This handout follows a small three-helix protein, the binder, as substitutions are tried on it one round after another against a CBS domain-containing protein from Gammaproteobacteria. Two chains are involved, so each residue below is assigned to the binder or the target.

Target sequence: MATKYVPLVATSLEQGASYHRVPHGYPELVRLDDPAKWVMTDLKMIQAFTIEPEATIEAANIKMIACGVRLLLVTNTLRDIIGLITATDILGEKPMQFLGKVGGTHRDILVSDIMTPQASLEVLHMVDVERARVGNIVETLKRSGRQHALVVDINEQGMTQKVRGIFSGTQISRQMGVVLEVPEIAHNFAELEQTLAH

Starting binder sequence: DKDSKEALEIFLKNMKILSYELDGDEFPSEELIKEIIRGSKSFLDFLKKKFEKEKDPEKKKKLKIYIDYVEDLIEFLEVYLRELYR

Modelled complex:
Amino acid sequence: MATKYVPLVATSLEQGASYHRVPHGYPELVRLDDPAKWVMTDLKMIQAFTIEPEATIEAANIKMIACGVRLLLVTNTLRDIIGLITATDILGEKPMQFLGKVGGTHRDILVSDIMTPQASLEVLHMVDVERARVGNIVETLKRSGRQHALVVDINEQGMTQKVRGIFSGTQISRQMGVVLEVPEIAHNFAELEQTLAH
Amino acid sequence: DKDSKEALEIFLKNMKILSYELDGDEFPSEELIKEIIRGSKSFLDFLKKKFEKEKDPEKKKKLKIYIDYVEDLIEFLEVYLRELYR
Repeated sequence: MATKYVPLVATSLEQGASYHRVPHGYPELVRLDDPAKWVMTDLKMIQAFTIEPEATIEAANIKMIACGVRLLLVTNTLRDIIGLITATDILGEKPMQFLGKVGGTHRDILVSDIMTPQASLEVLHMVDVERARVGNIVETLKRSGRQHALVVDINEQGMTQKVRGIFSGTQISRQMGVVLEVPEIAHNFAELEQTLAH
Repeated sequence: DKDSKEALEIFLKNMKILSYELDGDEFPSEELIKEIIRGSKSFLDFLKKKFEKEKDPEKKKKLKIYIDYVEDLIEFLEVYLRELYR
């Protein structure tokens, strides 16, 4: 079968060639006094991915890997954000805690069973973030005791919030070149340790 | 005993490292994922041995939950190997 496509002319890469970088690339390292925007995952530049609340955590895990992300926005059929689920939620202790309370099998756990629900999400506003420093975000996450904060602005109609960005405590720590204490508050297998102590 | 305590300690350390790496910018390395799978399989063997010897129905039920969790964790991590590093 004859192909309808002609190959492009190719040449060799010249010594000393470099590469184009994202025009909005922020420094890999930051300090507390640097602009907060430099540590925000900006959804105008990086695609957010979604999942339905009725999906299994297995499906969510596969989607995160396939899409190259570790966080999915949980959306209903109207595309409203009803929650947030992360790889740490799926691979951490939440599924074990859930099964301990309600029974069933691990494969049957739904995204809605272990996600952070919308009512528990804290949001920051983009107008405030534009004026903020990295230190303000670090303090915000410390006071809330949360690993993530969403950043919103208002849609074109001026009526509803639209997620614009995401802050991650671990990502900020990496960009600051420090190991902030990994929040072990959520990473706790105490019940498992007690069961095995005998 | 020391082997049982060591398997648990390695597993808990690995889960802390995994949680940290999963919240970062990059996927965990192939070597790290393989290390965590090895430690998880060793811990799984310990759990299964304890499950076989356990006579208390409530503890046996909890051990089954932990075994199922670790088995699924291993499976989820193997998806990472197949999709990212094959």

In its modelled pose, the starting binder lays helix 1 and helix 3 along the target, with helix 2 at one edge. At that edge, binder residues L8, F43, F46 and L47 rest against target L196, part of the target's last helix. Further along helix 1, binder L12 and M15 cover target F189, and Y20 and D23 reach target T170. The loop after helix 1 places binder F27 over target I65, G68 and R70. Helix 3 runs across the middle: binder Y66, Y69, L73 and F76 meet a largely greasy surface that includes target L91 and M96, while V79, Y80, E83 and L84 gather around target I65.

Every structure and every outcome described here is a computer prediction, and none has been tested in the laboratory. Each mutant is compared with the baseline, meaning the best design found up to that point.

What happens when three neighbours on helix 1 change together, L8F, Y20W and E21R?

Result: The triple mutant is predicted to be deleterious, and the baseline stays as it is. In the baseline, binder L8 packs against target L196, Y20 lies on target T170, R174 and V182, and E21 forms a salt bridge with target R174. The mutant has no reliably predicted placement, so its new contacts cannot be read. R21 would bring positive charge towards the positive R174, which may be part of the cost, but three substitutions arrive together and the blame cannot be divided.

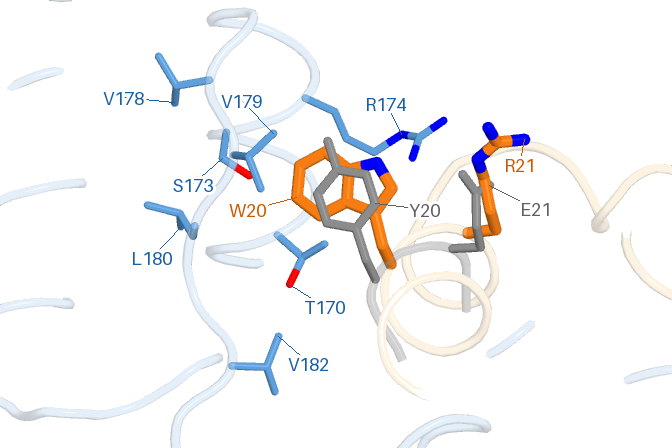
Binder substitutions Y20W and E21R near target T170, R174 and V182, with the old side chains in gray, the new ones in orange and the target's residues in blue. In every panel, a dashed line is a polar contact in that particular model; the description keeps to bonds found in a majority of the models.

What does Y80I do, near the end of helix 3?

Result: This mutant underperforms the baseline in silico and is not carried forward. Binder Y80 packs against target I65, and I80 still does. Its neighbour V79, however, loses its own contact with I65, while K59 gains a hydrogen bond to the backbone of target H198. A likely reason for the drop is that isoleucine is smaller than tyrosine and has no ring to spread over this greasy patch.

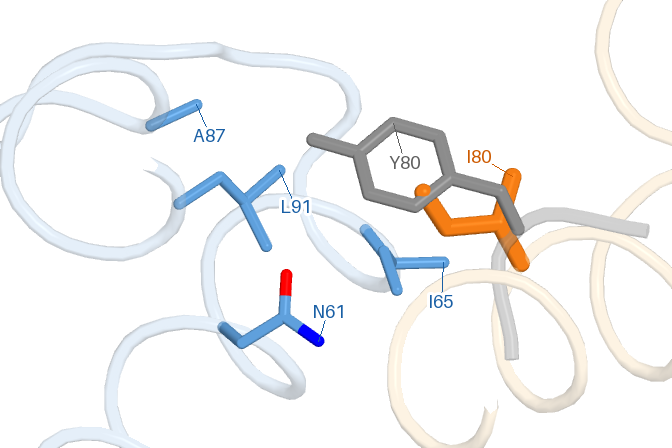
Binder substitution Y80I beside target I65, A87 and L91.

Does K59Q, at the start of helix 3, change anything?

Result: It is predicted to be neutral, so the baseline is kept. Binder K59 only grazes target H198, whereas Q59 packs against it. Elsewhere the backbone of binder S19 picks up a hydrogen bond to target T88, and binder K62 loses its salt bridge with target E191. These small gains and losses may roughly cancel.

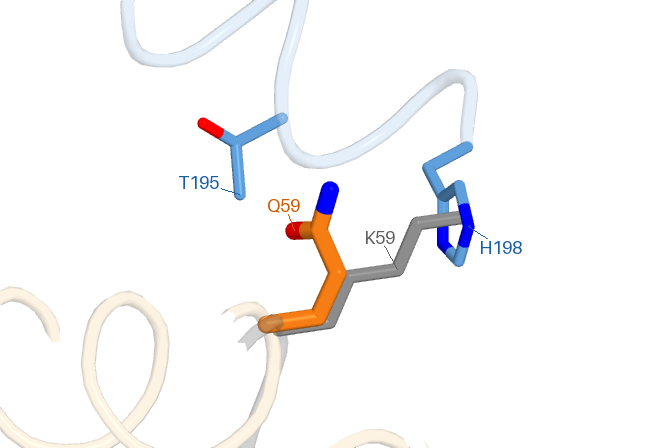
Binder substitution K59Q beside target T195 and H198.

What follows from L12K, which puts a charge in place of a greasy side chain on helix 1?

Result: The mutant outperforms the baseline in silico and becomes the new baseline. Binder L12 packs on target F189 and E193. K12 keeps the contact with F189 and adds a salt bridge with E193. Binder F11 also comes to rest on F189, although binder E9 now sits near E193 with the same negative charge. The probable benefit is one of matching charge: lysine is positive and E193 is negative.

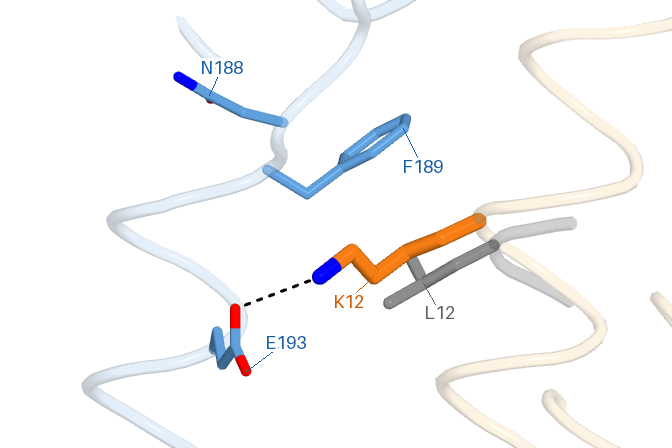
Binder substitution L12K beside target N188, F189 and E193.

How does the pair L8F and Y69F fare, one on helix 1 and one on helix 3?

Result: The double mutant is predicted to be deleterious, and the baseline stands. Binder L8 packs on target L192, E193 and L196; F8 shifts towards F189 and gives up L196. Binder Y69 hydrogen-bonds to the backbone of target L91 and G92, and F69, lacking the hydroxyl, cannot. Contacts also fade nearby, with binder L18 leaving target L91 and binder Y66 leaving target T195. Because the two substitutions come together, neither can be named as the cause.

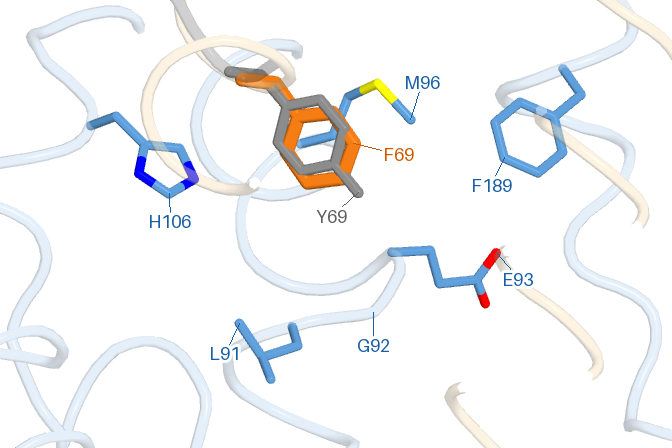
Binder substitution Y69F beside target L91, G92, M96, H106 and F189.

What if G24Y, at the end of helix 1, is combined with L77F on helix 3?

Result: This mutant is predicted to be strongly deleterious, and the baseline is unchanged. The backbone of binder G24 hydrogen-bonds to target R70, and binder L77 makes only slight contact with target L91. With both changes in place, the prediction offers no dependable arrangement of the two proteins. Both substitutions add a bulky ring, which may be hard to fit in, but the pair leaves open which one matters.

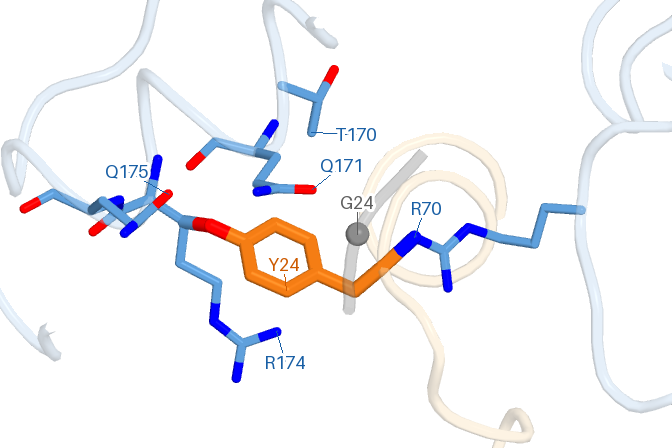
Binder substitution G24Y beside target R70, T170, Q171 and R174.

What does E21D do, keeping the charge on helix 1 but shortening the side chain?

Result: The mutant underperforms the baseline in silico and is dropped. That is surprising from the contacts at this position, since binder E21 hardly meets target R174 in the current baseline, while D21 forms a salt bridge with it. The backbone of binder S19 also gains a hydrogen bond to target T88, and D25 packs on target Q171. Against this, binder Y20 loses its packing on R174 and Y69 loses F189. The contacts do not settle why the total falls; evidently a new salt bridge does not guarantee a better prediction.

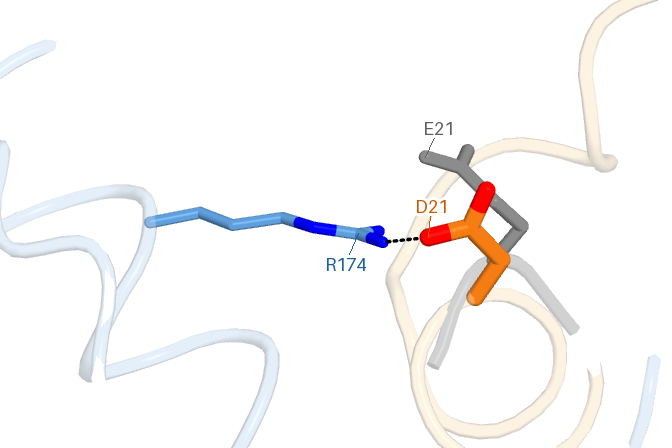
Binder substitution E21D beside target R174.

And E21V, which removes the charge at the same position?

Result: This one is predicted to be beneficial and becomes the new baseline. Binder V21 makes only light contact with target R70 and R174, much as E21 did with R174. Away from the site, binder D68 gains a hydrogen bond to the backbone of target H106, and K59 loses its packing on target H198. Nothing in the direct contacts of V21 accounts clearly for the improvement.

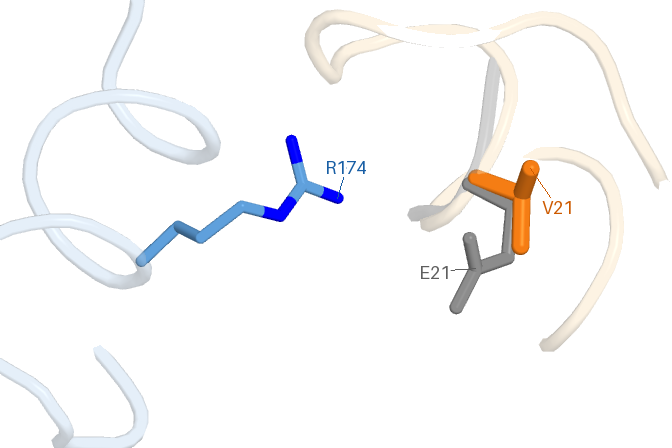
Binder substitution E21V beside target R174.

How does the design respond to F27R in the loop together with V79Q on helix 3?

Result: The double mutant is predicted to be strongly deleterious, so the baseline is retained. Binder F27 packs on target I65, G68 and R70, and V79 also packs on I65. Once both are polar, no trustworthy pose emerges. R27 would place a positive charge near the positive R70, and both changes remove greasy surface from around I65. Either could plausibly hurt, but this mutant does not separate them.

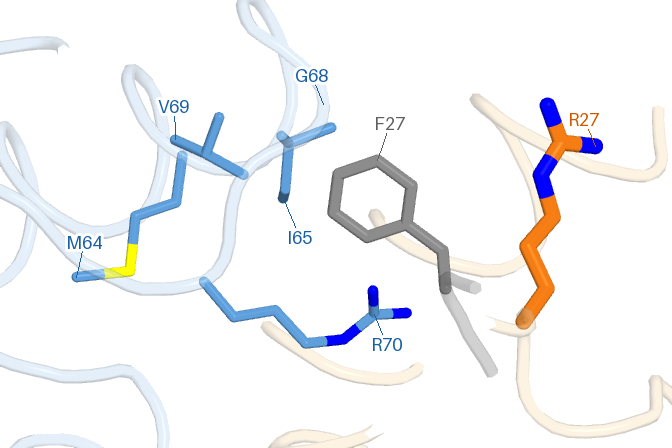
Binder substitution F27R beside target M64, I65, G68, V69 and R70.

What do two trimmed side chains do, L8A on helix 1 and E83D on helix 3?

Result: The mutant is predicted to be deleterious, and the baseline holds. Binder L8 packs on target E193 and L196, but A8 has no lasting contact with the target. Binder E83 packs on target I65, while D83 only skims it. Binder L47 also loses its packing on L196, and hydrogen bonds from Y66 to target T195 and from D68 to the backbone of target H106 disappear. Shorter side chains reach less of the target, which probably contributes, though the share of each substitution is unknown.

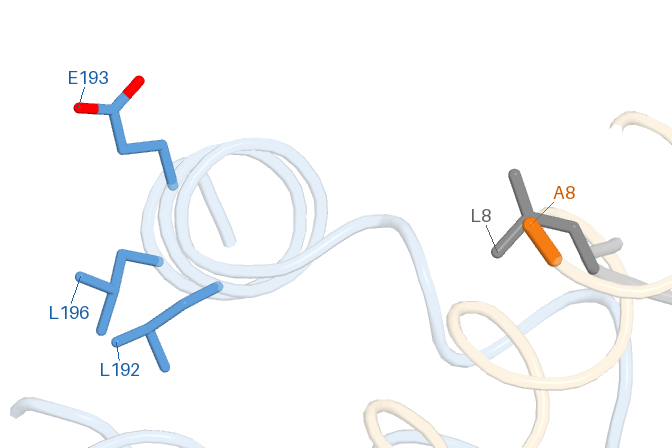
Binder substitution L8A beside target L192, E193 and L196.

What does F27I do in the loop, where one greasy side chain replaces another?

Result: It is predicted to be strongly deleterious, and the baseline stays put. Binder F27 packs on target I65, G68 and R70, whereas I27 keeps only a faint touch on R70. Binder L22 and Y80 both lose contact with target L91, and D68 loses its hydrogen bond to the backbone of H106. New contacts from binder K59 to target H198 and from E75 to target R107 do not make up for this. Since this is a single substitution, it suggests that greasiness alone is not enough here and that the larger aromatic ring matters.

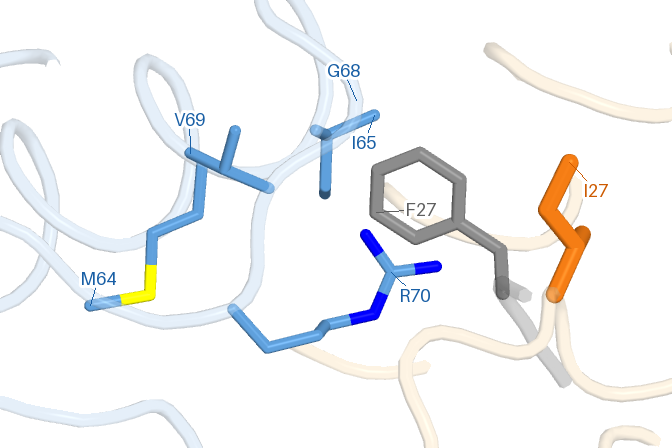
Binder substitution F27I beside target M64, I65, G68, V69 and R70.

What comes of D25G in the loop with Y69T on helix 3?

Result: The double mutant outperforms in silico and becomes the new baseline. Binder G25 keeps the backbone hydrogen bond to target R70 but loses the one D25 made to target Q171. Binder T69 gives up the hydrogen bonds to the backbone of target L91 and G92, along with packing on G92 and F189, and rests on target M96 and H106. Around the loop, the backbone of binder G24 switches its hydrogen bond from R70 to R174, E26 packs on R174, and D23 packs on target T88. Some contacts are lost too, including that of binder F27 with target I65. The contacts give no simple reason for the gain, and it cannot be assigned to either substitution.

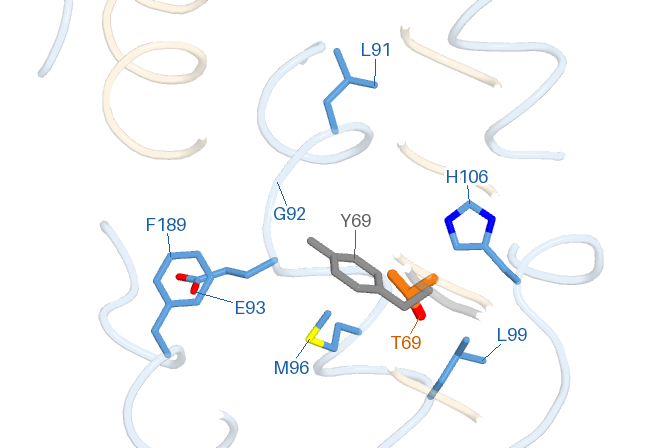
Binder substitution Y69T beside target L91, G92, M96, H106 and F189.

Do F46Y on helix 2 and L73Q on helix 3 shift the balance?

Result: The pair is predicted to be neutral, and the baseline is not replaced. Binder Y46 packs on target L196 just as F46 does. Binder L73 packs on target L91, while Q73 instead hydrogen-bonds to the backbone of L91 and G92. Binder L8 loses its contact with target L192. One reading is that at position 73 the polar contact roughly makes up for the greasy one it replaces.

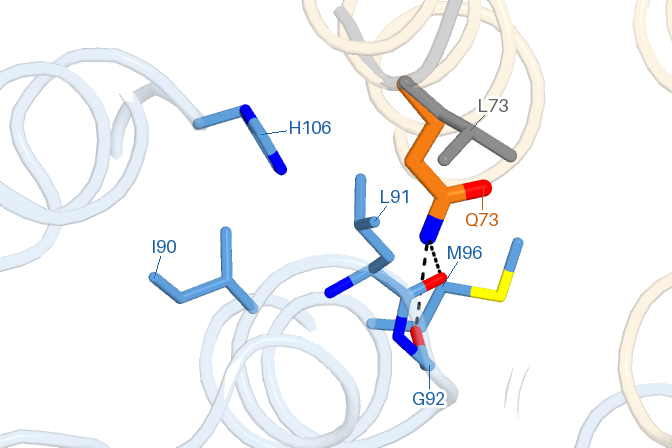
Binder substitution L73Q beside target I90, L91, G92, M96 and H106.

What if Y20D, K62H and Y80K are made at once, the first on helix 1 and the others on helix 3?

Result: This mutant is predicted to be strongly deleterious, and the baseline remains. Binder Y20 lightly touches target T170 and R174, K62 packs on target T195, and Y80 packs on target I65 and L91. The triple mutant yields no pose worth reading. A charged lysine is a poor match for greasy I65 and L91, which may add to the damage, but the three effects cannot be pulled apart.

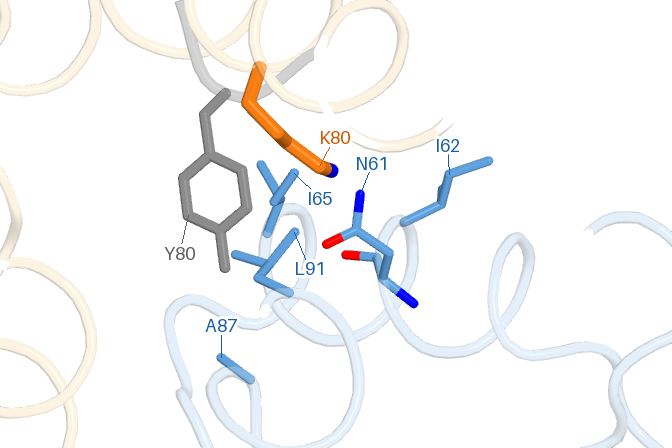
Binder substitution Y80K, laid onto the earlier design's pose, near target I62, I65, A87 and L91.

Does D68E matter, a change on helix 3 that lengthens an acidic side chain?

Result: It is predicted to be neutral, and the baseline is kept. In this baseline binder D68 has no steady contact with the target, and E68 has none either. With the charge unchanged and nothing nearby to meet, a flat outcome is unsurprising.

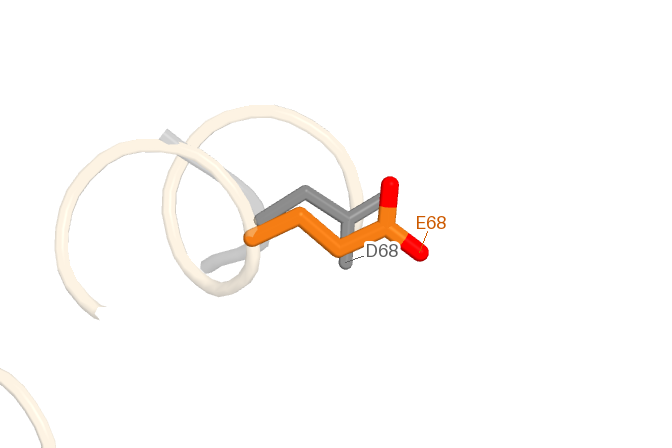
Binder substitution D68E, with no target residue close enough to be drawn.

What do F11Y on helix 1 and D72G and L73Q on helix 3 do together?

Result: The triple mutant is predicted to be beneficial and becomes the new baseline. Binder Y11 still packs on target F189. Binder D72 hydrogen-bonds to target H106 and packs on it, while G72 barely reaches it. Binder Q73 trades packing on target L91 for hydrogen bonds to the backbone of L91 and G92. Nearby, binder D68 hydrogen-bonds to the backbone of H106, the backbone of F76 does so to target N61, and L77 packs on L91. These new contacts may outweigh what D72 gives up, but the credit belongs to the set, not to any one member.

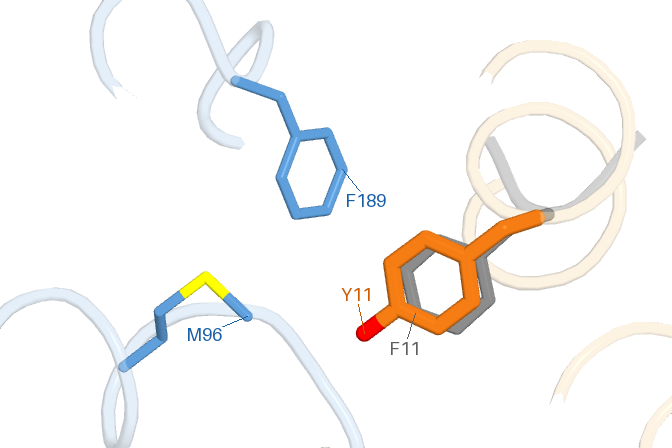
Binder substitution F11Y beside target M96 and F189.

Does D68E read differently now that binder D68 touches the target?

Result: Again it is predicted to be neutral, and the baseline does not move. Binder D68 packs on target T105 and H106 and hydrogen-bonds to the backbone of H106, and E68 keeps all of this. The binder's own I65 also gains a contact with target G100. Both side chains are acidic and make the same contacts, which fits the lack of change.

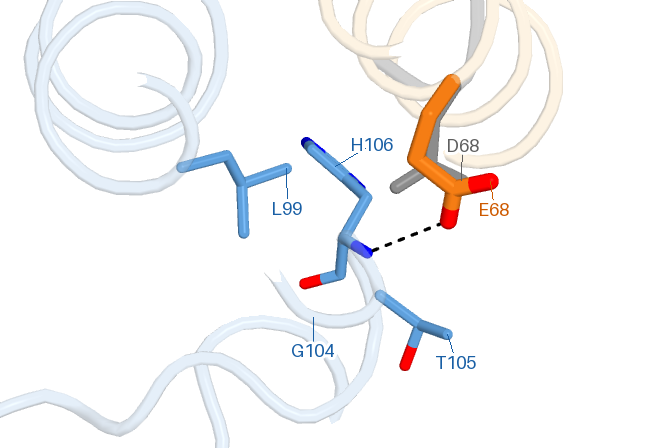
Binder substitution D68E beside target L99, G104, T105 and H106.

What does V79W do, placing a large ring on helix 3?

Result: The mutant is predicted to be neutral, and the baseline stays. Binder V79 packs on target I65, and W79 reaches both I62 and I65. The backbone of binder L22 also gains a hydrogen bond to target R70. In exchange, binder Y11 loses its packing on target F189, and the backbone of F76 loses its hydrogen bond to N61. The extra greasy contact is probably offset by these losses.

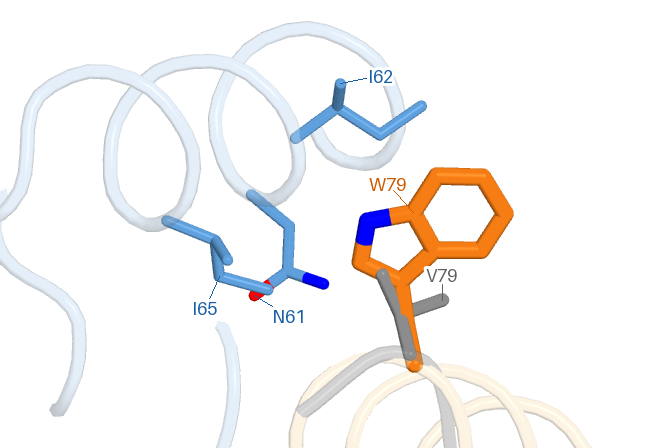
Binder substitution V79W beside target N61, I62 and I65.

The best design overall is therefore the mutant that brought in Y11, G72 and Q73, built on the earlier K12, V21, G25 and T69. It is predicted to outperform the starting design by a large margin.

Final binder sequence: DKDSKEALEIYKKNMKILSYVLDGGEFPSEELIKEIIRGSKSFLDFLKKKFEKEKDPEKKKKLKIYIDTVEGQIEFLEVYLRELYR

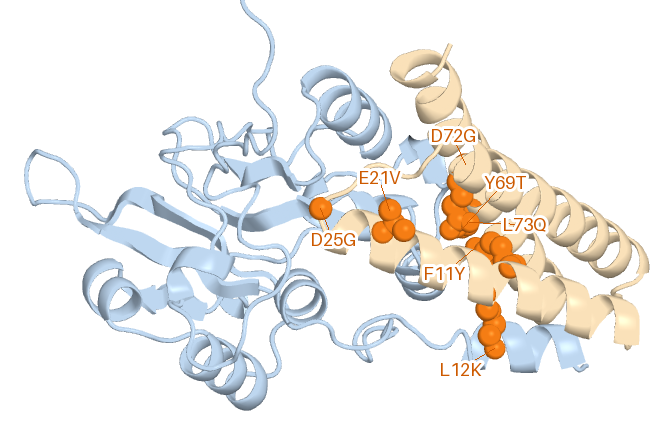
The whole final complex, with the target in pale blue, the binder in pale orange and the side chains that differ from the start shown as orange spheres.

What, then, does this target want from a binder? The predictions favor a greasy core with a few well-placed polar contacts. Facing target L192 and L196, binder positions 8, 43, 46 and 47 carry large greasy side chains. Leucine at 8 is the safest choice, since phenylalanine and alanine there appear only in poorer mutants, though always with other changes. Tyrosine at 46 looks tolerable. Beside target E193, position 12 favors a positive charge, the clearest single gain seen here.

Around target I65 and R70, position 27 needs an aromatic ring: isoleucine alone is heavily penalized, and arginine fails in company. Position 80 also favors tyrosine over isoleucine, while position 79 accepts valine or tryptophan. Binder F76 spans several target residues, including I57, I90 and L91, and seems worth keeping, although it was never varied.

Near target R174, valine at 21 is favored over glutamate, and aspartate does worse despite its salt bridge, so charge pairing is no sure win. Along the middle of helix 3, glutamine at 73 can reach the backbone of target L91 and G92, and threonine at 69 is acceptable, at least alongside G25. An acidic residue suits position 68 whether short or long, and position 59 takes lysine or glutamine equally well.

What to avoid, on these predictions, is shrinking or charging the side chains that cover target I65, and adding bulk at position 24, though that last warning rests on a mutant that also changed position 77.